# Designing a nanobody against a putative quinol monooxygenase

The target is a putative quinol monooxygenase from Pseudomonadota, or possibly one domain of it. The site combines a helical surface with a neighboring strand.

Target sequence: MPDGAYSVVAEVRAKPSKERALREATLSLVALVRSDPKNLVYFFQEDRETPGRFIFYEIFATRDDFEAHNAMPYVQQWFGRLPELAEGGVVVRRLEILGHGGG

Starting nanobody: EVQLVESGGGVVQPGRSLRLSCAASGFLVRDSNMHWVRQAPGKGLEWIGNINNKGTINYNPSLKSLVTISRDDSTNTLYLQMNSLRAEDTAIYYCARIGRIPGPVDIYKFYWGKGTLVTVSS

Backbone model:
């Protein structure tokens, strides 16, 4: 884990009846992210108790790497679909990693 | 108050070109992440492209050869140039702003206009 790693938790919620569409669109995004080495950790997750509530855990070496990820064409394309698919916007928390364990 | 007003739509013959405008107020286009999207009858939204606050432009790969996004900072206006229009380009075209609301939690929120209708027909 790089010193000063840039950790992000993001949440997006699907509109009613758009849960599958948002999940599928985002899985397509994740497949493209897989080939970008700036994404040290990139987990796309769905709340076990709230279908359609999606949470990303992301780790980048630097803030600039996070910003470069967000600028990628396929990320911007995903943002462009959110007005149809998502309730509201994307909530983002920027985090400092203070410690990490095994596993 | 953030407002986005699209204009320039209308009926146009296949093969022709059309330039759409998005007049913005309440914020500066040059400082914003601005998008063009469209919705054909009975279909979902299709992303056309964006221009961000650093001037970087991205396009939907399937439309890249047909469209050009630009902006005029002096008039606070975003443009979409469309060429070689086809019947399948018939849609309501929207401009949108993704605004960042900074704070302990960032919120990226969408602001969009009412759209302008483009009909491509013989």
């Amino acid at each position: 884990m790089p010193d000063g790693a840039y950790s992000v938790v993001a949440e997006v919620r699907a509109k009613p009846s758009k849960e599958r569409a948002l999940r599928e669109a985002t899985l397509s995004l994740v497949a493209l992210v897989r080939s970008d080495p700036k994404n040290l950790v990139y987990f796309f997750q769905e709340d076990r108790e709230t279908p359609g509530r999606f949470i990303f855990y992301e780790i980048f070496a630097t803030r600039d790497d996070f910003e470069a990820h967000n600028a990628m064409p396929y990320v911007q394309q995903w943002f462009g679909r959110l007005p149809e698919l998502a309730e509201g916007g994307v909530v983002v928390r920027r985090l400092e990693i203070l410690g990490h364990g095994g596993g | 108050e953030v407002q986005l007003v699209e204009s320039g739509g209308g009926v146009v013959q296949p093969g022709r070109s059309l330039r759409l405008s998005c007049a913005a107020s309440g914020f500066l286009v040059r400082d914003s992440n601005m998008h063009w999207v469209r919705q054909a009858p009975g279909k979902g939204l299709e992303w056309i492209g964006n221009i961000n606050n650093k001037g970087t432009i991205n396009y939907n790969p399937s439309l890249k050869s047909l469209v050009t996004i630009s902006r005029d900072d002096s008039t606070n206006t975003l443009y979409l140039q469309m060429n070689s229009l086809r019947a399948e380009d018939t849609a309501i075209y929207y401009c949108a702003r993704i605004g960042r609301i900074p704070g302990p939690v960032d919120i990226y929120k969408f602001y969009w206009g009412k759209g302008t209708l483009v009909t491509v027909s013989s």

The nanobody's CDR1, CDR2 and framework meet the helical surface around target Gln76 and Pro83, while CDR3 follows the target strand from Val90 to Arg94. Numbering is sequential along each chain, and residues belong to the binder unless assigned to the target. Each round mutates the best design so far, called the template. All structures and binding outcomes here are computed, not measured.

## Round 1

Ile107 in CDR3 grazes target Val90. Does I107V weaken or strengthen the predicted association? It does neither, and the template stays. Valine brushes target Val90 and Val91, suggesting that this side chain is peripheral.

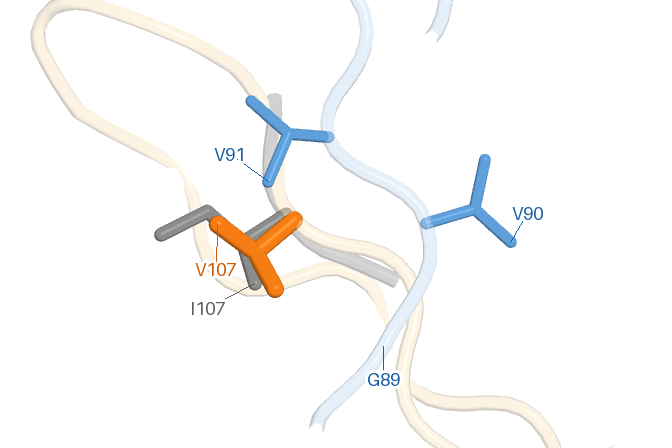
I107V is shown with the old side chain gray, the new one orange, and target Gly89, Val90 and Val91 blue. Throughout, dashed lines are the polar contacts of just the one model drawn; the text follows the consensus of the predictions, so the two can differ.

## Round 2

Asn58 in CDR2 hydrogen-bonds to target Ala71's backbone and rests on target Pro73. Asp106 in CDR3 packs and pairs backbones with target Val92, and forms a salt bridge with target Arg94. If the template acquires N58S and D106E, where does predicted binding move? Probably nowhere, so neither is kept. Both preserve polar character, but the model cannot place them reliably.

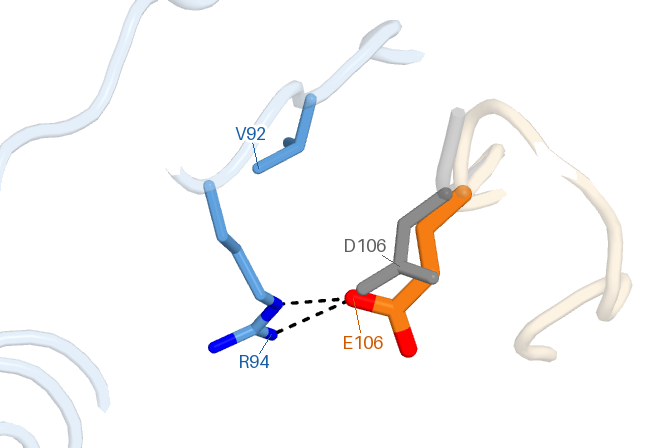
D106E is shown with target Val92 and Arg94.

## Round 3

Asn50 in CDR2 hydrogen-bonds to target Gln76, while Tyr108 in CDR3 pairs backbones with target Val90 and lies against target Val92. Do N50W and Y108R sacrifice predicted strength? Yes, they do. The new geometry is uncertain, though tryptophan could crowd a polar contact and arginine may suit the valines poorly.

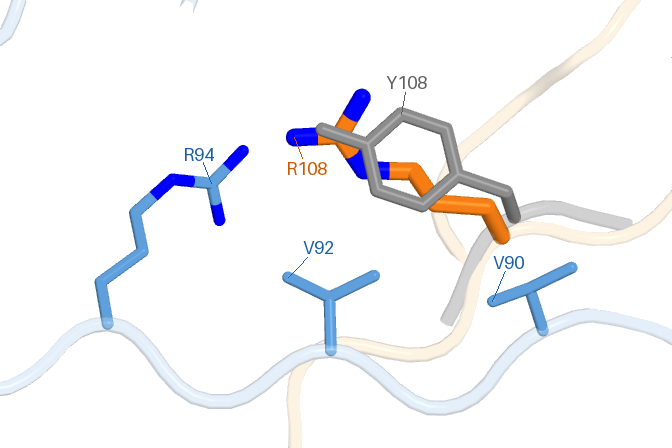
Y108R is shown with target Val90, Val92 and Arg94.

## Round 4

Gly103 in CDR3 has no steady partner, and Tyr108 lies along the target strand. Do G103E and Y108M weaken or strengthen the modelled association? They weaken it. No dependable structure explains why, although replacing Tyr108 again accompanies a loss.

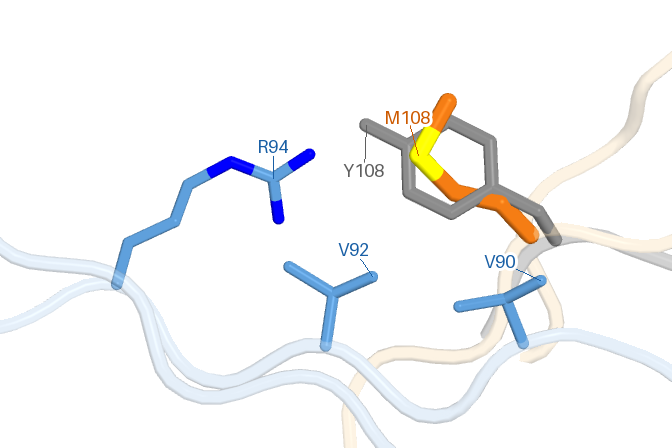
Y108M is shown with target Val90, Val92 and Arg94.

## Round 5

In CDR3, Ala96 makes no lasting contact, Pro104 skims target Arg93, and Phe110 rests on target Pro83. With A96L, P104N and F110L, where does predicted binding move? Sharply upward, and all three enter the template.

Leu96 reaches target Gly80 and Pro83, Leu110 meets target Leu82 and Pro83, and Asn104 has no steady partner. Glycine leaves room on a helix surface that Leu96 plausibly fills, but this round cannot divide the credit.

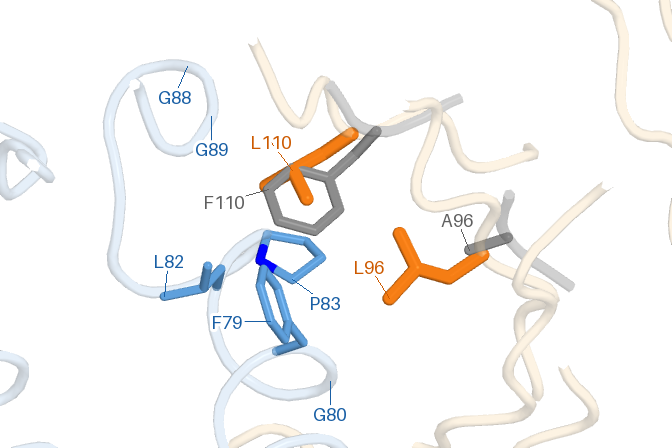
F110L and A96L are shown with target Gly80, Leu82 and Pro83.

## Round 6

Leu110 touches target Leu82 and Pro83. Does reverting it with L110F sacrifice predicted strength? No, strength improves, and the template takes Phe110 back. The ring keeps those partners and extends to target Gly88 and Gly89, which may explain the gain. The template's advantage over the start now rests on A96L and P104N together.

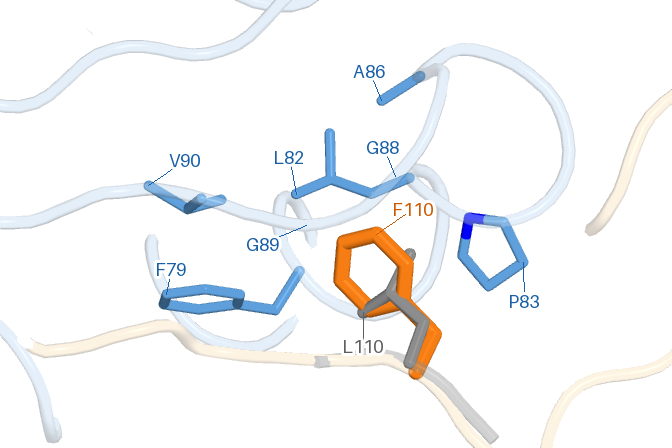
L110F is shown with target Leu82, Pro83, Gly88 and Gly89.

## Round 7

Asn58 meets target Ala71 and Pro73, while Phe110 reaches from target Leu82 and Pro83 to the glycine loop. Do N58E and F110V weaken or strengthen the predicted association? They weaken it greatly. The binder's placement is unresolved, but valine may be too short, or glutamate's charge unwelcome.

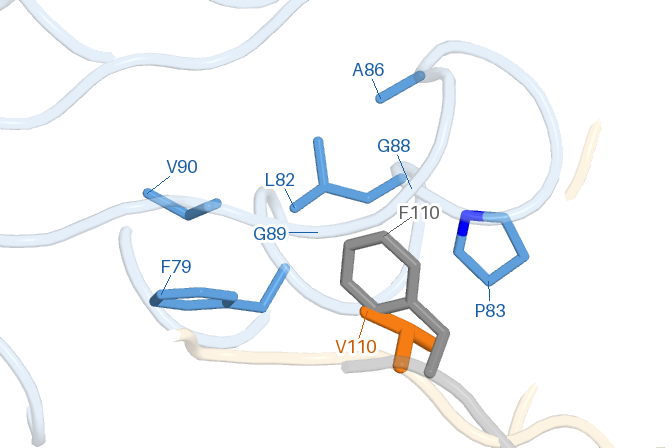
F110V is shown with target Leu82, Pro83, Gly88 and Gly89.

## Round 8

Leu96 covers target Gly80 and Pro83, and Arg100 in CDR3 sits near the similarly charged target Arg94. If the template acquires L96A and R100K, where does predicted binding move? Steeply downward. No trustworthy arrangement emerges. Since lysine preserves the charge, lost leucine packing is the likelier cause.

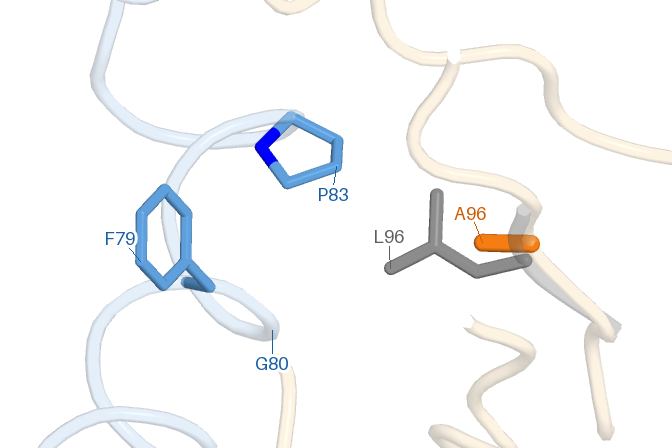
L96A is shown with target Phe79, Gly80 and Pro83.

## Round 9

Asn58 hydrogen-bonds to target Ala71, and Asp106 pairs its charge with target Arg94. Do N58I and D106W sacrifice predicted strength? Yes, a great deal.

Ile58 keeps only target Pro73. Trp106 retains the backbone bond to target Val92 and spreads over target Arg63, Phe66 and Arg94. The added packing apparently fails to repay the lost hydrogen bond and salt bridge, though either mutation could be responsible.

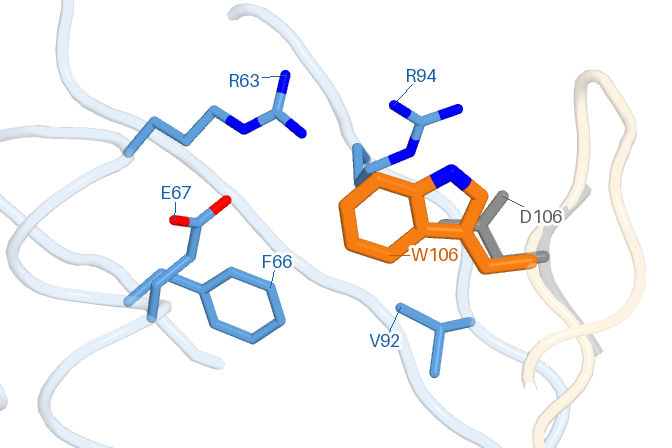
D106W is shown with target Arg63, Phe66, Val92 and Arg94.

## Round 10

Leu96 lies on target Gly80 and Pro83, while Arg100 and Asp106 are close to target Arg94. Do L96H, R100Y and D106I weaken or strengthen the computed association? They weaken it.

His96 touches only target Pro83, and Tyr100 finds no stable partner. Ile106 keeps the backbone bond and leans on target Arg94 without a salt bridge. A poorer fit over target Gly80, which framework Val37 also leaves, may contribute.

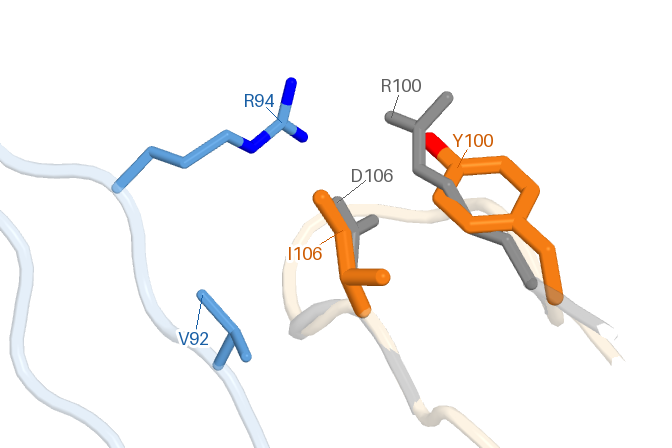
D106I and R100Y are shown with target Val92 and Arg94.

## Round 11

Leu96 and Phe110 both press against target Pro83. With L96G and F110Y, where does predicted binding move? Far downward. Gly96 makes no consistent contact, and Tyr110 settles on target Phe79, Leu82 and Gly88. Neither now covers the proline, a plausible source of the loss.

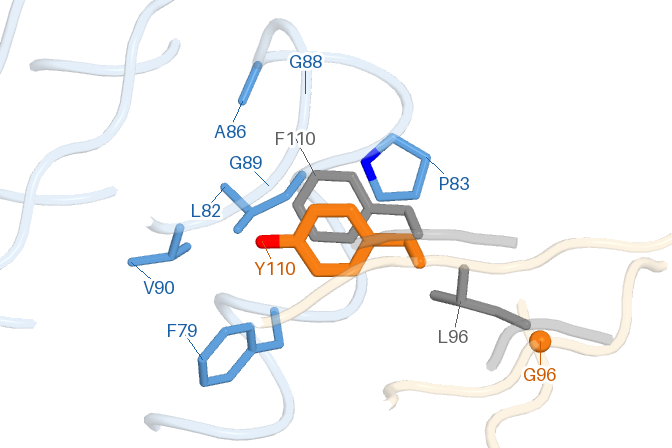
F110Y and L96G are shown with target Phe79, Leu82, Pro83 and Gly88.

## Round 12

Asn58 bonds to target Ala71, Leu96 covers target Gly80 and Pro83, and Arg100 neighbors target Arg94. Do N58V, L96Q and R100S sacrifice modelled strength? Yes, it falls. Val58 keeps only target Pro73, Gln96 keeps only target Pro83, and Ser100 has no regular partner. The missing hydrogen bond and reduced nonpolar packing could both matter.

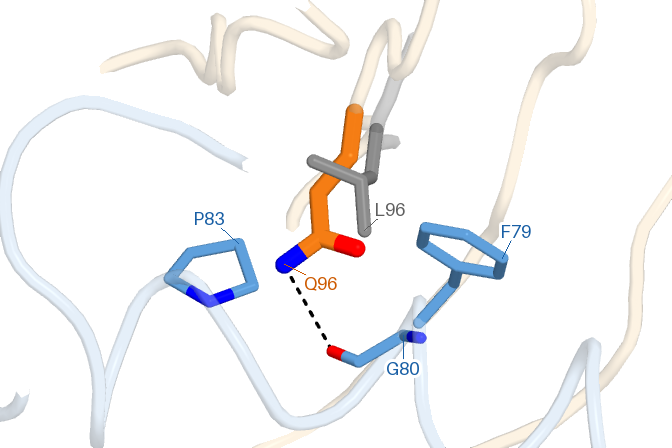
L96Q is shown with target Phe79, Gly80 and Pro83.

## Round 13

Arg100 and Asp106 present opposite charges to target Arg94. Do R100I and D106W weaken or strengthen the predicted association? They do neither, and the template stands.

Ile100 makes no steady contact, Trp106 packs against target Arg94 with its backbone bond intact, and Tyr108 gains target Asn70 and Phe79. The salt bridge therefore seems replaceable in this setting, which casts some suspicion on N58I in round 9.

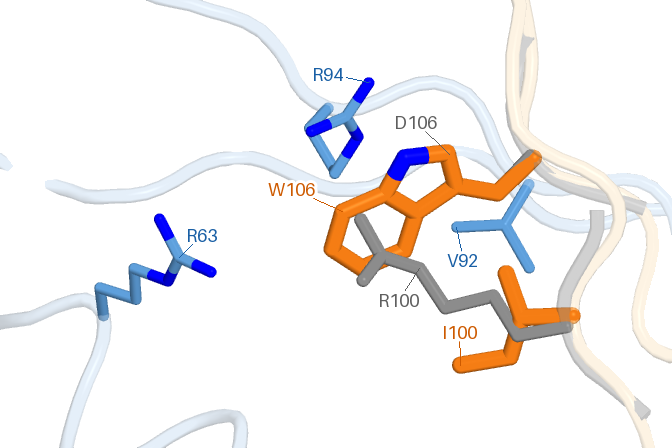
D106W and R100I are shown with target Arg63, Val92 and Arg94.

## Round 14

Ile107 still only skims target Val90. If the current template acquires I107V, where does predicted binding move? It stays about flat, and isoleucine remains. Valine again lightly touches target Val90 and Val91, so the extra carbon seems to matter little.

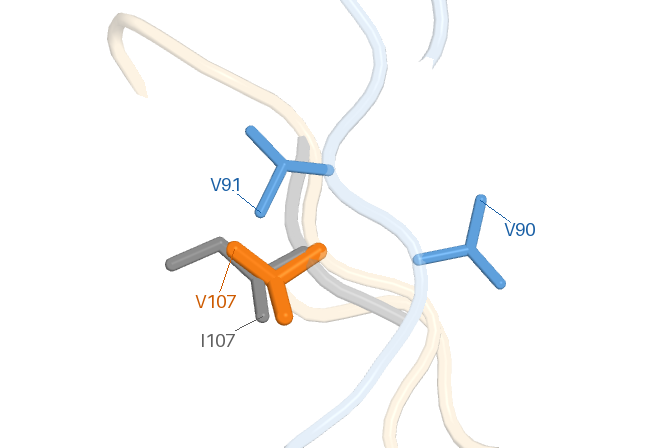
I107V is shown with target Val90 and Val91.

## Round 15

Arg100 lies near target Arg94, and Phe110 covers target Leu82, Pro83, Gly88 and Gly89. Do R100K and F110L sacrifice predicted strength? No, it improves, and both join the template.

Lys100 grazes target Glu67, Leu110 holds target Leu82 and Pro83, and Tyr108 gains target Phe79. This design differs from the weaker-ranked round 5 template only by R100K, so lysine earns the credit alongside Leu110, perhaps by easing repulsion from target Arg94.

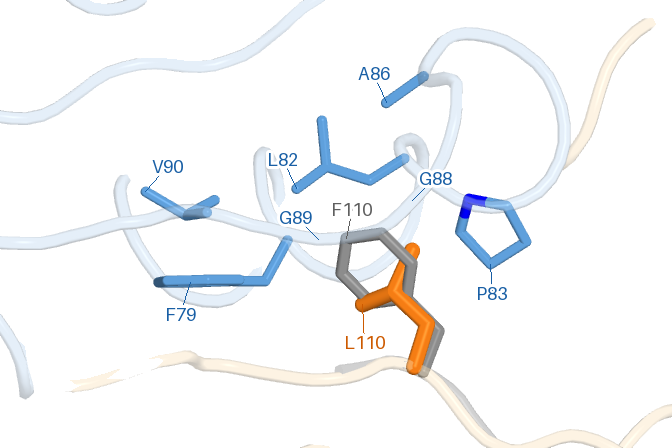
F110L is shown with target Phe79, Leu82, Pro83 and Gly88.

## Round 16

Leu96 sits on target Gly80 and Pro83. Target Arg94 now hydrogen-bonds to the binder's Gly103 backbone and keeps its salt bridge to binder Asp106. Do L96Y, G103Q and D106Q weaken or strengthen the predicted association? They weaken it severely. The new contacts are uncertain; crowding, altered loop shape and lost charge are all possible causes.

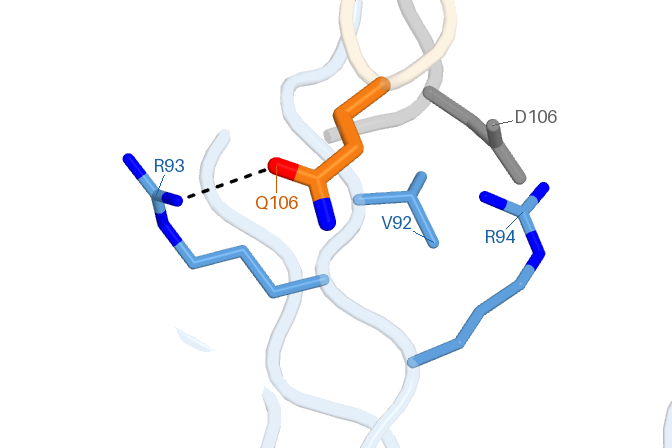
D106Q is shown with target Val92, Arg93 and Arg94.

## Round 17

Asn33 in CDR1 hydrogen-bonds to target Gln76, as Gly103's backbone does to target Arg94. With N33S and G103N, where does predicted binding move? Sharply downward. The complex cannot be modelled confidently, but serine may fall short of its partner, or the loop may need glycine's flexibility.

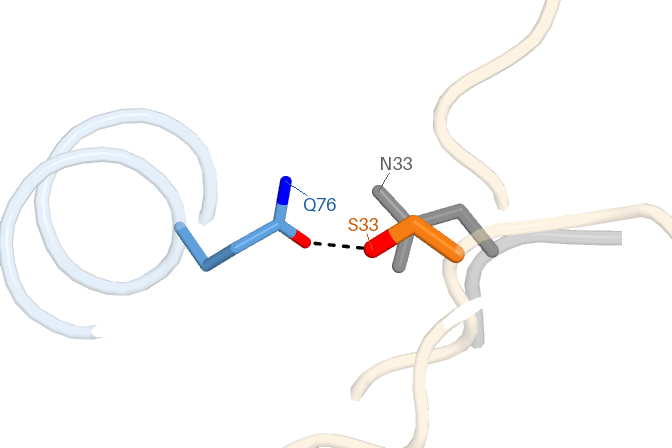
N33S is shown with target Gln76.

## Round 18

Gly103 bonds to target Arg94, Ile107 brushes target Val90, and Tyr108 packs against target Phe79 and Val92. Do G103Y, I107L and Y108Q sacrifice predicted strength? Yes, heavily. Without a reliable structure the cause stays open, though every tested replacement of Gly103 or Tyr108 accompanies a decline.

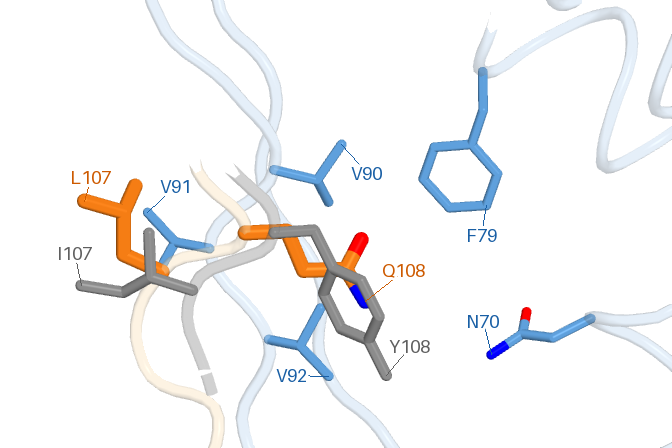
Y108Q and I107L are shown with target Phe79, Val90, Val91 and Val92.

## The resulting design

The best design is the round 15 template, carrying A96L, R100K, P104N and F110L. Its predicted binding is far better than the start's, with moderate confidence in the modelled interface.

Final sequence: EVQLVESGGGVVQPGRSLRLSCAASGFLVRDSNMHWVRQAPGKGLEWIGNINNKGTINYNPSLKSLVTISRDDSTNTLYLQMNSLRAEDTAIYYCLRIGKIPGNVDIYKLYWGKGTLVTVSS

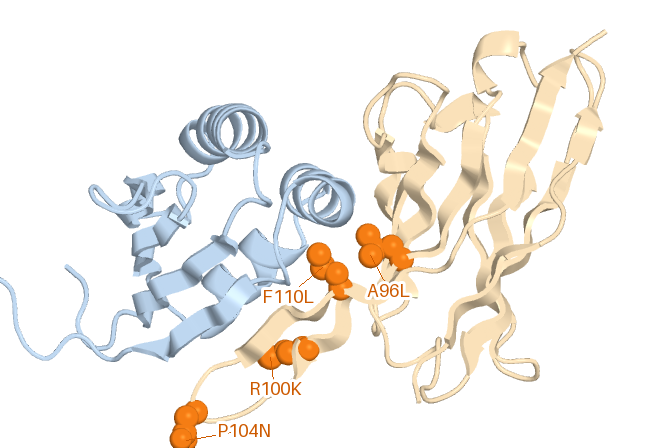
The final complex shows the target in pale blue and the binder in pale orange, with mutated side chains as orange spheres.

## What this target wants

On the helical surface, the predictions favor nonpolar cover for target Gly80, Leu82 and Pro83. Leucine appears best at binder position 96, where smaller, polar and aromatic replacements all accompany losses, though never as lone mutations. Position 110 suits phenylalanine alongside Arg100, while the best design pairs Leu110 with Lys100. Asn33, His35 and Asn50 supply hydrogen bonds to target Gln76, and position 58 seems safest small, polar and uncharged.

Along the strand, the predictions favor backbone pairing from binder positions 106 and 108 to target Val92 and Val90, with tyrosine at 108 and glycine at 103. Asp106 complements target Arg94, although glutamate and tryptophan are tolerated in some combinations, and position 107 accepts isoleucine or valine. The models argue against uncovering target Pro83, disturbing the polar partners of target Gln76, or replacing the binder's Gly103 and Tyr108.